# Tuning an antibody against a bacterial DUF2635 protein

The target is a small bacterial protein containing a DUF2635 domain. The site is a short helix with its neighboring loops and strands, and the binder is an antibody Fv made of VH and VL.

Target sequence: MEKPKVPTFTIKPRAGIAVKDPETLEPLKKTGESKPRNTYWLRRVSDGDCTVVEPSTKQTTIKKEAKS

Starting antibody: VH: EVQLVQSGAEVKKPGSSVKVSCKASGGSIKYASLSWVRQAPGQGLEWMGVIRRIYDSTNYAQKFQGRVTITADESTSTAYMELSSLRSEDTAVYYCARIERGKLIFDYWGQGTLVTVSS VL: NFMLTQPHSVSESPGKTVTISCTRSSGFGSFDELQWYQQRPGSAPTTVIYENSKRASGVPDRFSGSIDSSSNSASLTISGLKTEDEADYYCQSFDFYTKRYVFGGGTKLTVL

Predicted complex (target, then binder):
Amino acid sequence: MEKPKVPTFTIKPRAGIAVKDPETLEPLKKTGESKPRNTYWLRRVSDGDCTVVEPSTKQTTIKKEAKS
Amino acid sequence: EVQLVQSGAEVKKPGSSVKVSCKASGGSIKYASLSWVRQAPGQGLEWMGVIRRIYDSTNYAQKFQGRVTITADESTSTAYMELSSLRSEDTAVYYCARIERGKLIFDYWGQGTLVTVSS
Amino acid sequence: NFMLTQPHSVSESPGKTVTISCTRSSGFGSFDELQWYQQRPGSAPTTVIYENSKRASGVPDRFSGSIDSSSNSASLTISGLKTEDEADYYCQSFDFYTKRYVFGGGTKLTVL
Repeated sequence: MEKPKVPTFTIKPRAGIAVKDPETLEPLKKTGESKPRNTYWLRRVSDGDCTVVEPSTKQTTIKKEAKS
Repeated sequence: EVQLVQSGAEVKKPGSSVKVSCKASGGSIKYASLSWVRQAPGQGLEWMGVIRRIYDSTNYAQKFQGRVTITADESTSTAYMELSSLRSEDTAVYYCARIERGKLIFDYWGQGTLVTVSS
Repeated sequence: NFMLTQPHSVSESPGKTVTISCTRSSGFGSFDELQWYQQRPGSAPTTVIYENSKRASGVPDRFSGSIDSSSNSASLTISGLKTEDEADYYCQSFDFYTKRYVFGGGTKLTVL
């Protein structure tokens, strides 16, 4: 059985602060790294600790073409 | 309980500026985000911008970029919104609202401040 | 950033069920983090639903929320309509790319 995959996004920390991954206990790279798009990381963005580096795949009301 | 109390109604002429205050009581604003949302008569809610107090960083709606400035003063637990180059279409009730750290919810709202722009 | 579109008005009889839609235009990432607010005339909005489907404290269980990320659509459903439910309803989300909040245009609910 396959488990559902959590989408990811690339985020970087606000300049001058360390933002630690709660699982690895390592701070994010200044240039950014891929993280799961979960509540913890989304809140790091909305609270201002992090910024999204690259836009993810855009969604519209006309659904995107299915992946292979 | 957190309460947000805003400054009183204002009547302004076109081309002037208005500065609305929003004082928090019942808690510090140090870690909160404070947003400003306006509502023109008979219209919907329109988000203007937010300040994140921990960093004093701001994000503004594109429509207001260059005309709006949101600031805060921790010593008085007060946020401010200044809107410049006022036009008649800026006539609205201006709300401040608080967003707790770790949330995306406008949990606490001020009573609103009516700003009327007329010649 | 994206827009949220709601019907301008909906109406239904007491005791019935109404659904208010909220549709996101194009945007980056999955449609998520959707809140619903109720606003009565002369008052500030109050939270009804947060985080897509969770009821705020004191909100009756006849209020429910749902989201369909694949169709960029969300719904507020009110069953057992009461006359006190007559109000304006707004959906709200957050654009994580621009760090901006977005409100829908609002829906006037009339209970006939």

Numbering runs sequentially along each chain and follows no antibody convention. The target helix includes T39 and L42 through D47, with R37 in the loop before it and G48 and D49 in the loop after it. All structures and outcomes here are computed, and none has been measured in an experiment. Each mutant is made from the current lead, the best design up to that point, and compared with it.

## Loops around the target helix

Is the target predicted to be bound less tightly after VL F31G? No, more tightly, and this mutant becomes the current lead. The CDR-L1 phenylalanine has no steady target contact, while the glycine just grazes target R37 and L42. The pose shifts, and VL S30 gains hydrogen bonds with target R37, although VL E51 loses its salt bridge to target R43. Removing the ring may let the loop settle closer to the target.

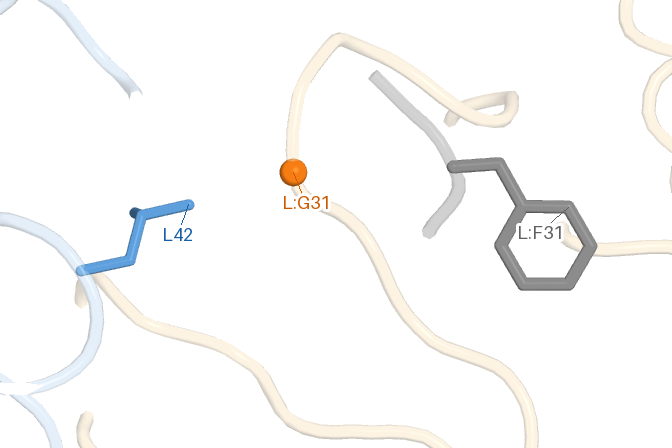
VL F31G near target L42, with the old binder laid onto the new pose, the old residue in gray, the new one in orange and the target in blue. Throughout, dashed lines are the polar contacts of just the one model drawn; a bond that most other predictions lack is treated as absent in the text.

Would VH L104F likely compromise the antibody's hold? Yes, severely, according to the prediction. The CDR-H3 leucine only brushes target S46, yet with phenylalanine the complex cannot be placed reliably. A light contact need not mean spare room, and the rigid ring may be too bulky here.

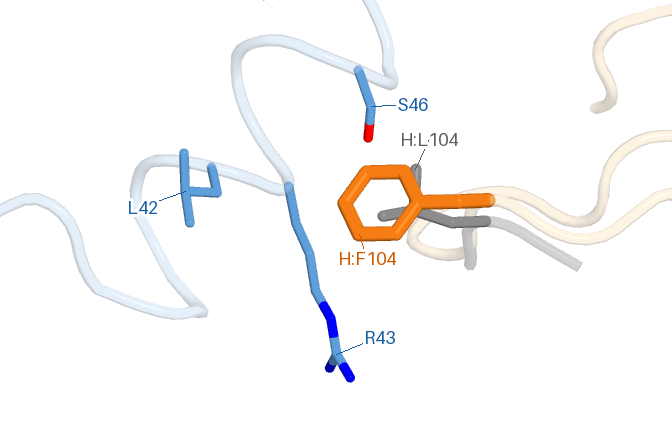
VH L104F with target L42, R43 and S46.

Does the VL S30E mutant show higher predicted affinity than the current lead? No, the two are comparable, and serine stays. The CDR-L1 serine rests against target P7 and hydrogen bonds to the backbone of target R37. Glutamate gives up both, keeping only the bond from its own backbone to R37. That bond needs no particular side chain, which may be why the substitution is tolerated.

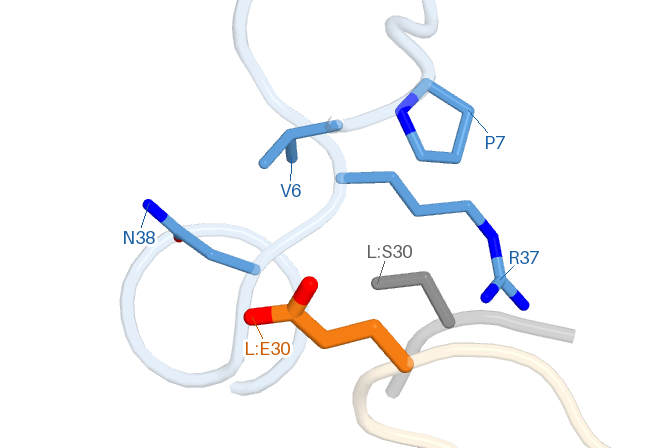
VL S30E with target V6, P7, R37 and N38.

What is your verdict on VL D32Q: tighter, looser or the same? Predicted binding is looser, so aspartate is kept. This CDR-L1 residue forms a salt bridge with target R37, whereas neutral glutamine merely skims target L42. VL E51 regains its bridge to target R43, and VL F96 meets target F9 and R37, but these gains apparently do not repay the lost charge pair.

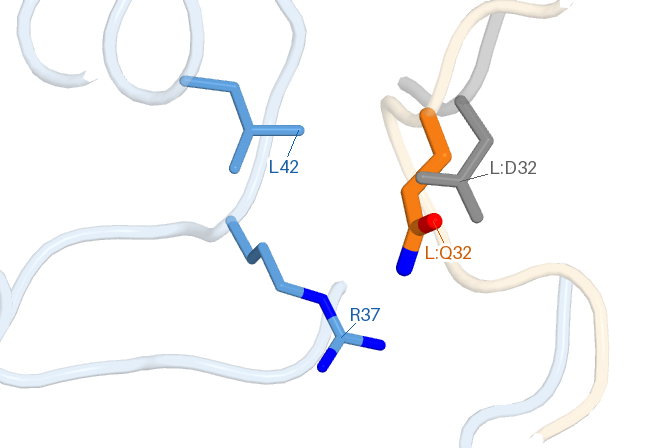
VL D32Q with target R37 and L42.

## The helix end and its surroundings

Should we expect the target to be held less tightly after VH Y55L? Yes, far less tightly. The CDR-H2 tyrosine lies against target R14, I17 and G48 and hydrogen bonds to target D49. With leucine, no dependable pose emerges. Leucine lacks both the flat ring and the hydroxyl, so this mutant alone cannot tell us which loss matters more.

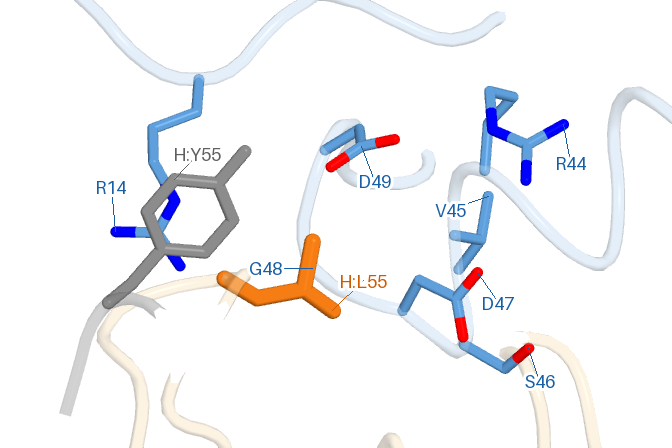
VH Y55L laid onto the earlier design's pose, with target residues including R14, G48 and D49.

Is VH G102E likely to weaken the antibody's grip? Yes, the computed grip is much weaker. The backbone of this CDR-H3 glycine hydrogen bonds to target R43 and D47, and the mutant has no trustworthy placement. A glutamate might look like a partner for R43, but such a close backbone approach probably leaves little space for a side chain, and D47 could repel it.

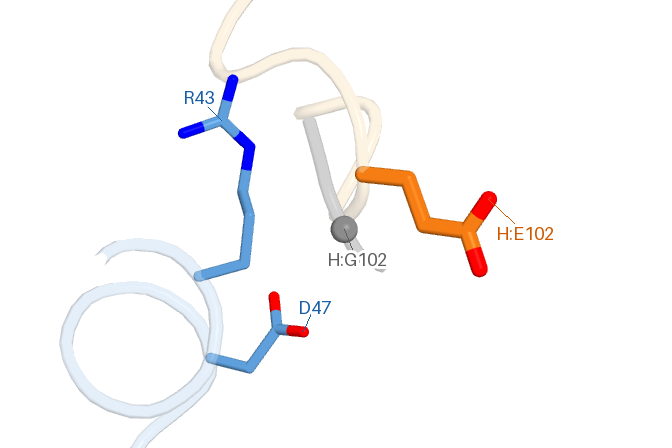
VH G102E laid onto the earlier design's pose, with target R43 and D47.

Does VL E33Q enhance modelled affinity over the current lead? No, it greatly diminishes it. In the current lead this CDR-L1 glutamate has no steady target contact, so its own contacts do not explain the drop. Glutamine makes glancing contact with target P22 and Y40, the pose shifts, and VH R101 loses both its packing against target D47 and its salt bridge to target D49. The charge may help orient the antibody indirectly.

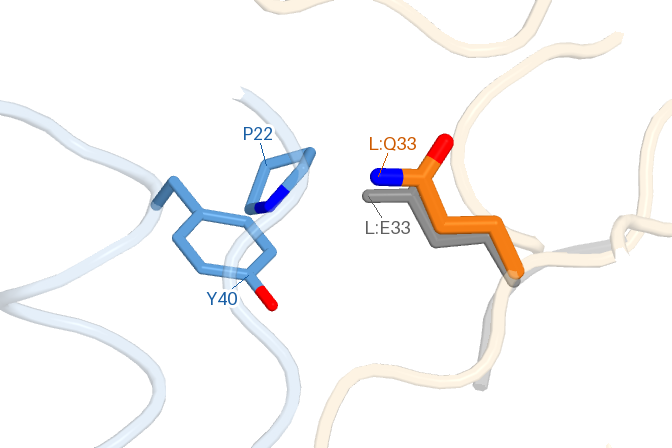
VL E33Q with target P22 and Y40, the old binder laid onto the new pose.

How would you call VH S33K: tighter, looser or unchanged? Tighter in the prediction, and the mutant becomes the current lead. Serine at this CDR-H1 position makes no lasting contact, but lysine forms a salt bridge with target D47 at the end of the helix. Its length and positive charge plausibly account for the gain. The bridge from VL E51 to target R43 also returns, while VH R101 stops leaning on D47 and VL K99 comes near the like charge of target R14.

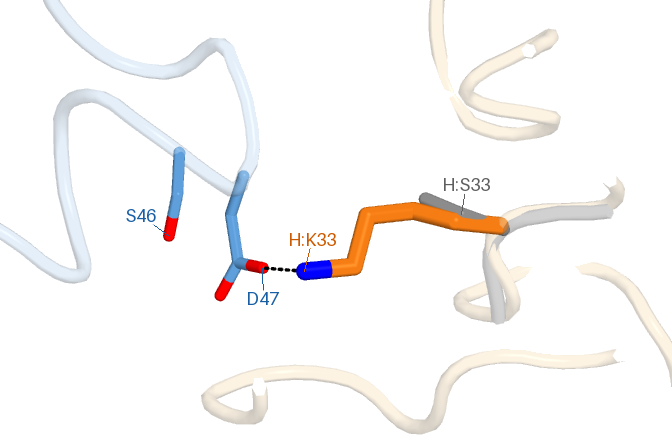
VH S33K with target S46 and D47, the old binder laid onto the new pose.

## Where the helix meets the strands

Will modelled binding be less tight after VL F96V? No, it is tighter, and valine joins the current lead. The CDR-L3 phenylalanine touches target L42 and V45. Valine keeps those contacts and, in a shifted pose, also reaches target F9 and V52 on the strands, suggesting that a compact, branched side chain nests better in this hydrophobic patch. VH K33 gains a hydrogen bond to target S46 and VH R52 settles against the same residue, although VH G102 loses its bond to target R43.

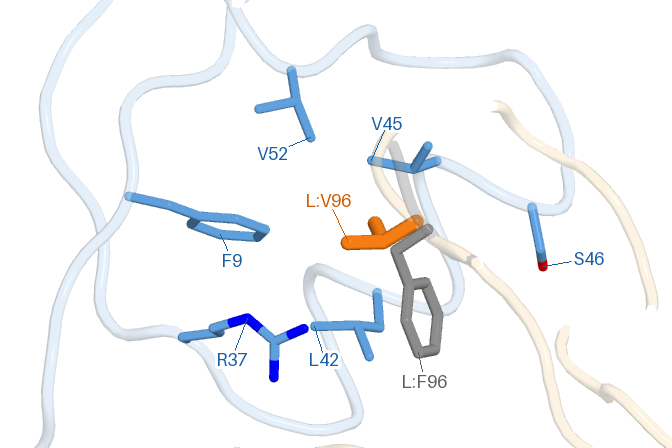
VL F96V with target residues including F9, L42, V45 and V52.

Would VH Y55F be expected to compromise the hold on the target? Yes, and by a large margin. Phenylalanine still lies against target R14 and G48, but the hydrogen bond to target D49 and the contact with target I17 are gone, as are some contacts elsewhere. Read alongside the leucine mutant, this suggests that a ring is not enough and that the tyrosine hydroxyl helps anchor CDR-H2.

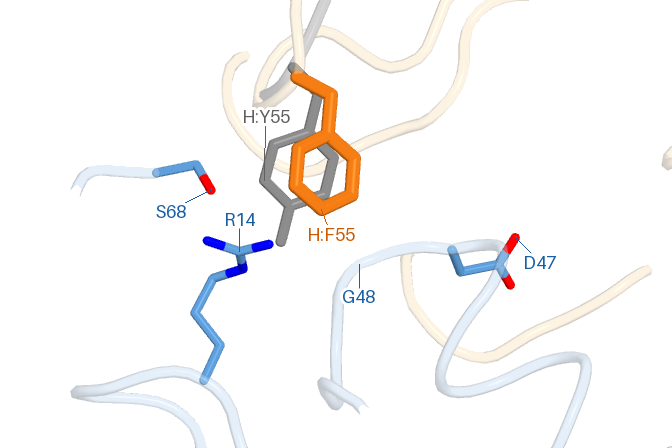
VH Y55F with target R14, D47 and G48, the old binder laid onto the new pose.

Does the VL T98Q mutant have better computed affinity than the current lead? No, its computed affinity is lower. Neither threonine nor glutamine at this CDR-L3 position touches the target consistently, and elsewhere VH L104 gains a contact with target R43. The contacts leave this result unexplained.

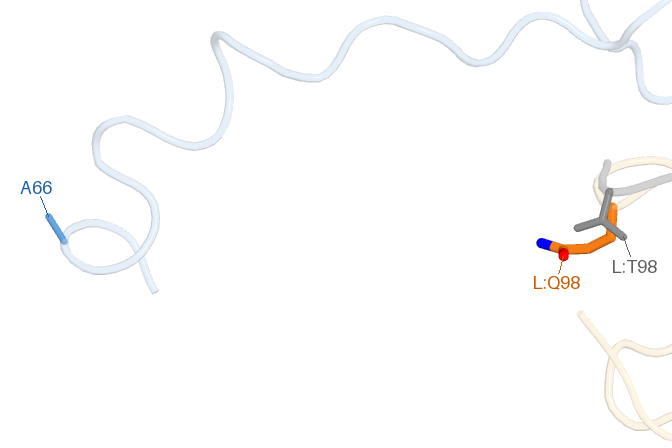
VL T98Q with target A66.

## VL along the helix

Tighter, looser or the same: where does VL G29E fall? It is predicted to be looser. The CDR-L1 glycine lightly touches target R37, while glutamate rests against target T39 in a shifted pose. VH K33 and R52 lose their hydrogen bonds to target S46, though R52 gains a salt bridge to target D47. Adding a side chain here seems to nudge the whole antibody into a less favorable position.

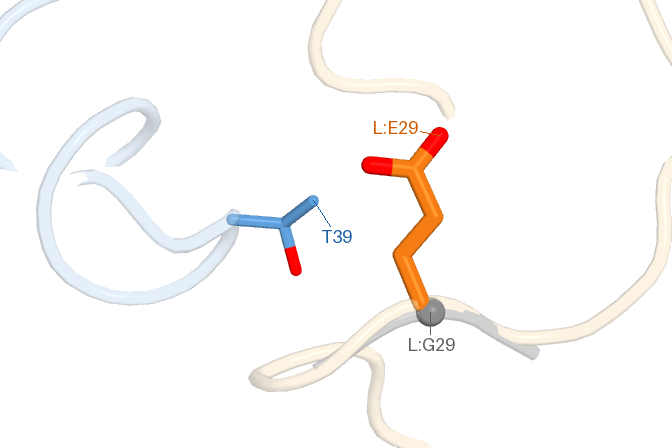
VL G29E with target T39, the old binder laid onto the new pose.

Is the target expected to be bound less tightly after VL E51F? Yes, much less tightly. The CDR-L2 glutamate pairs with target R43, whereas phenylalanine sits against target P22 and Y40 in a different pose. An earlier lead managed without this salt bridge, so the large hydrophobic ring and the reorientation probably contribute beyond the loss of that pairing.

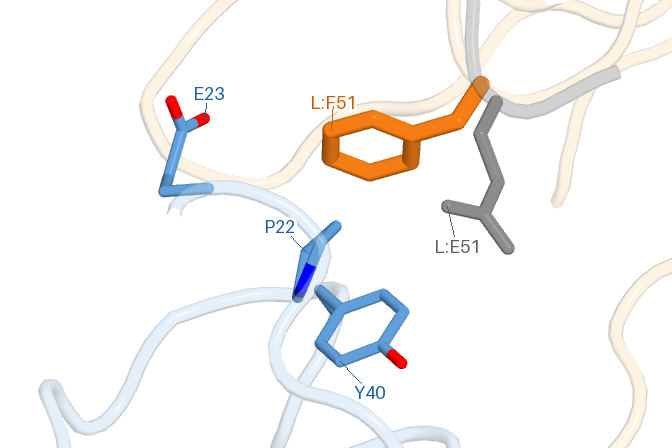
VL E51F with target P22, E23 and Y40, the old binder laid onto the new pose.

Would VL E33Y likely loosen the antibody's hold? Yes, the predicted hold is weaker. In the current lead, this glutamate now contacts target T39 and forms a salt bridge with target R43. Tyrosine spreads over target N38, T39 and L42 but cannot pair charges, and VL S30 and Y97 lose their hydrogen bonds to target R37, though VL G31 gains one. Both neutral replacements fare worse than glutamate, which suggests that negative charge matters here.

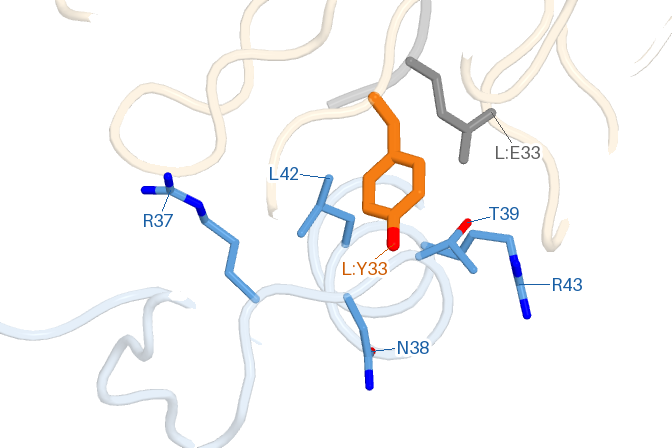
VL E33Y with target R37, N38, T39, L42 and R43.

Does VL F94W raise predicted affinity above that of the current lead? No, it lowers it sharply. The CDR-L3 phenylalanine fits against target V45 and S46. Tryptophan keeps S46 but trades V45 for target T39 and R43, while VL E33 loses touch with T39 and VH S57 loses its hydrogen bond to target R14. The larger ring may act as a wedge that disturbs contacts on both chains.

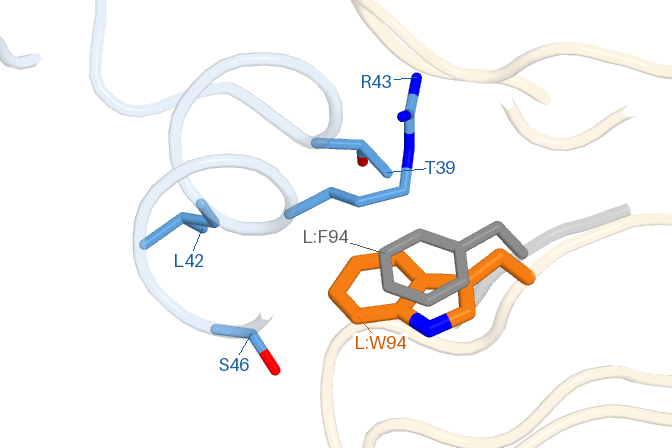
VL F94W with target T39, L42, R43 and S46, the old binder laid onto the new pose.

## The whole interface

The best design overall carries VH S33K, VL F31G and VL F96V. It is predicted to bind far better than the starting antibody, and its interface is modelled with confidence.

Final antibody: VH: EVQLVQSGAEVKKPGSSVKVSCKASGGSIKYAKLSWVRQAPGQGLEWMGVIRRIYDSTNYAQKFQGRVTITADESTSTAYMELSSLRSEDTAVYYCARIERGKLIFDYWGQGTLVTVSS VL: NFMLTQPHSVSESPGKTVTISCTRSSGFGSGDELQWYQQRPGSAPTTVIYENSKRASGVPDRFSGSIDSSSNSASLTISGLKTEDEADYYCQSFDVYTKRYVFGGGTKLTVL

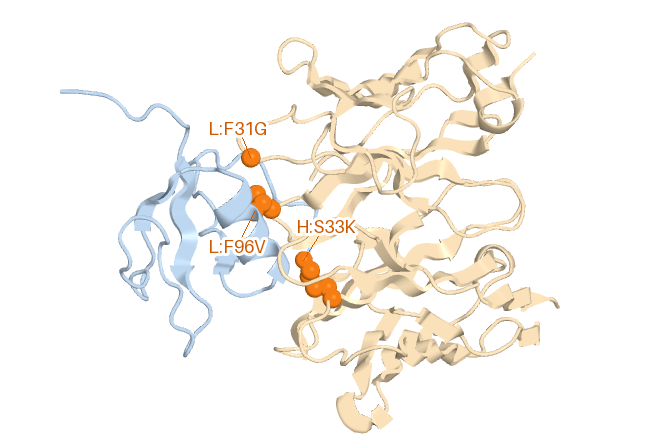
The whole final complex, with the target in pale blue, the binder in pale orange and the side chains that differ from the start as orange spheres.

The predictions favor a binder that complements the charges along this helix. Target R37 is met by acidic VL D32, and target R43 by VL E33 and E51. At the far end, target D47 and D49 are met by basic VH K33 and R101. VH position 55 does best with tyrosine, whose ring and hydroxyl together engage target R14, I17, G48 and D49.

They also favor a close match in size. The hydrophobic patch of target F9, L42, V45 and V52 suits valine at VL 96, and target V45 and S46 suit phenylalanine at VL 94. Glycine is preferred over the alternatives tried at VH 102, VL 29 and VL 31, where the loops run near the target.

For predicted binding, avoid neutralizing those VL acids, removing the VH Y55 hydroxyl, or adding bulk at VH 104 or VL 94. Treat residues without steady contacts, such as VL T98, with care too, since changing them can still carry a cost.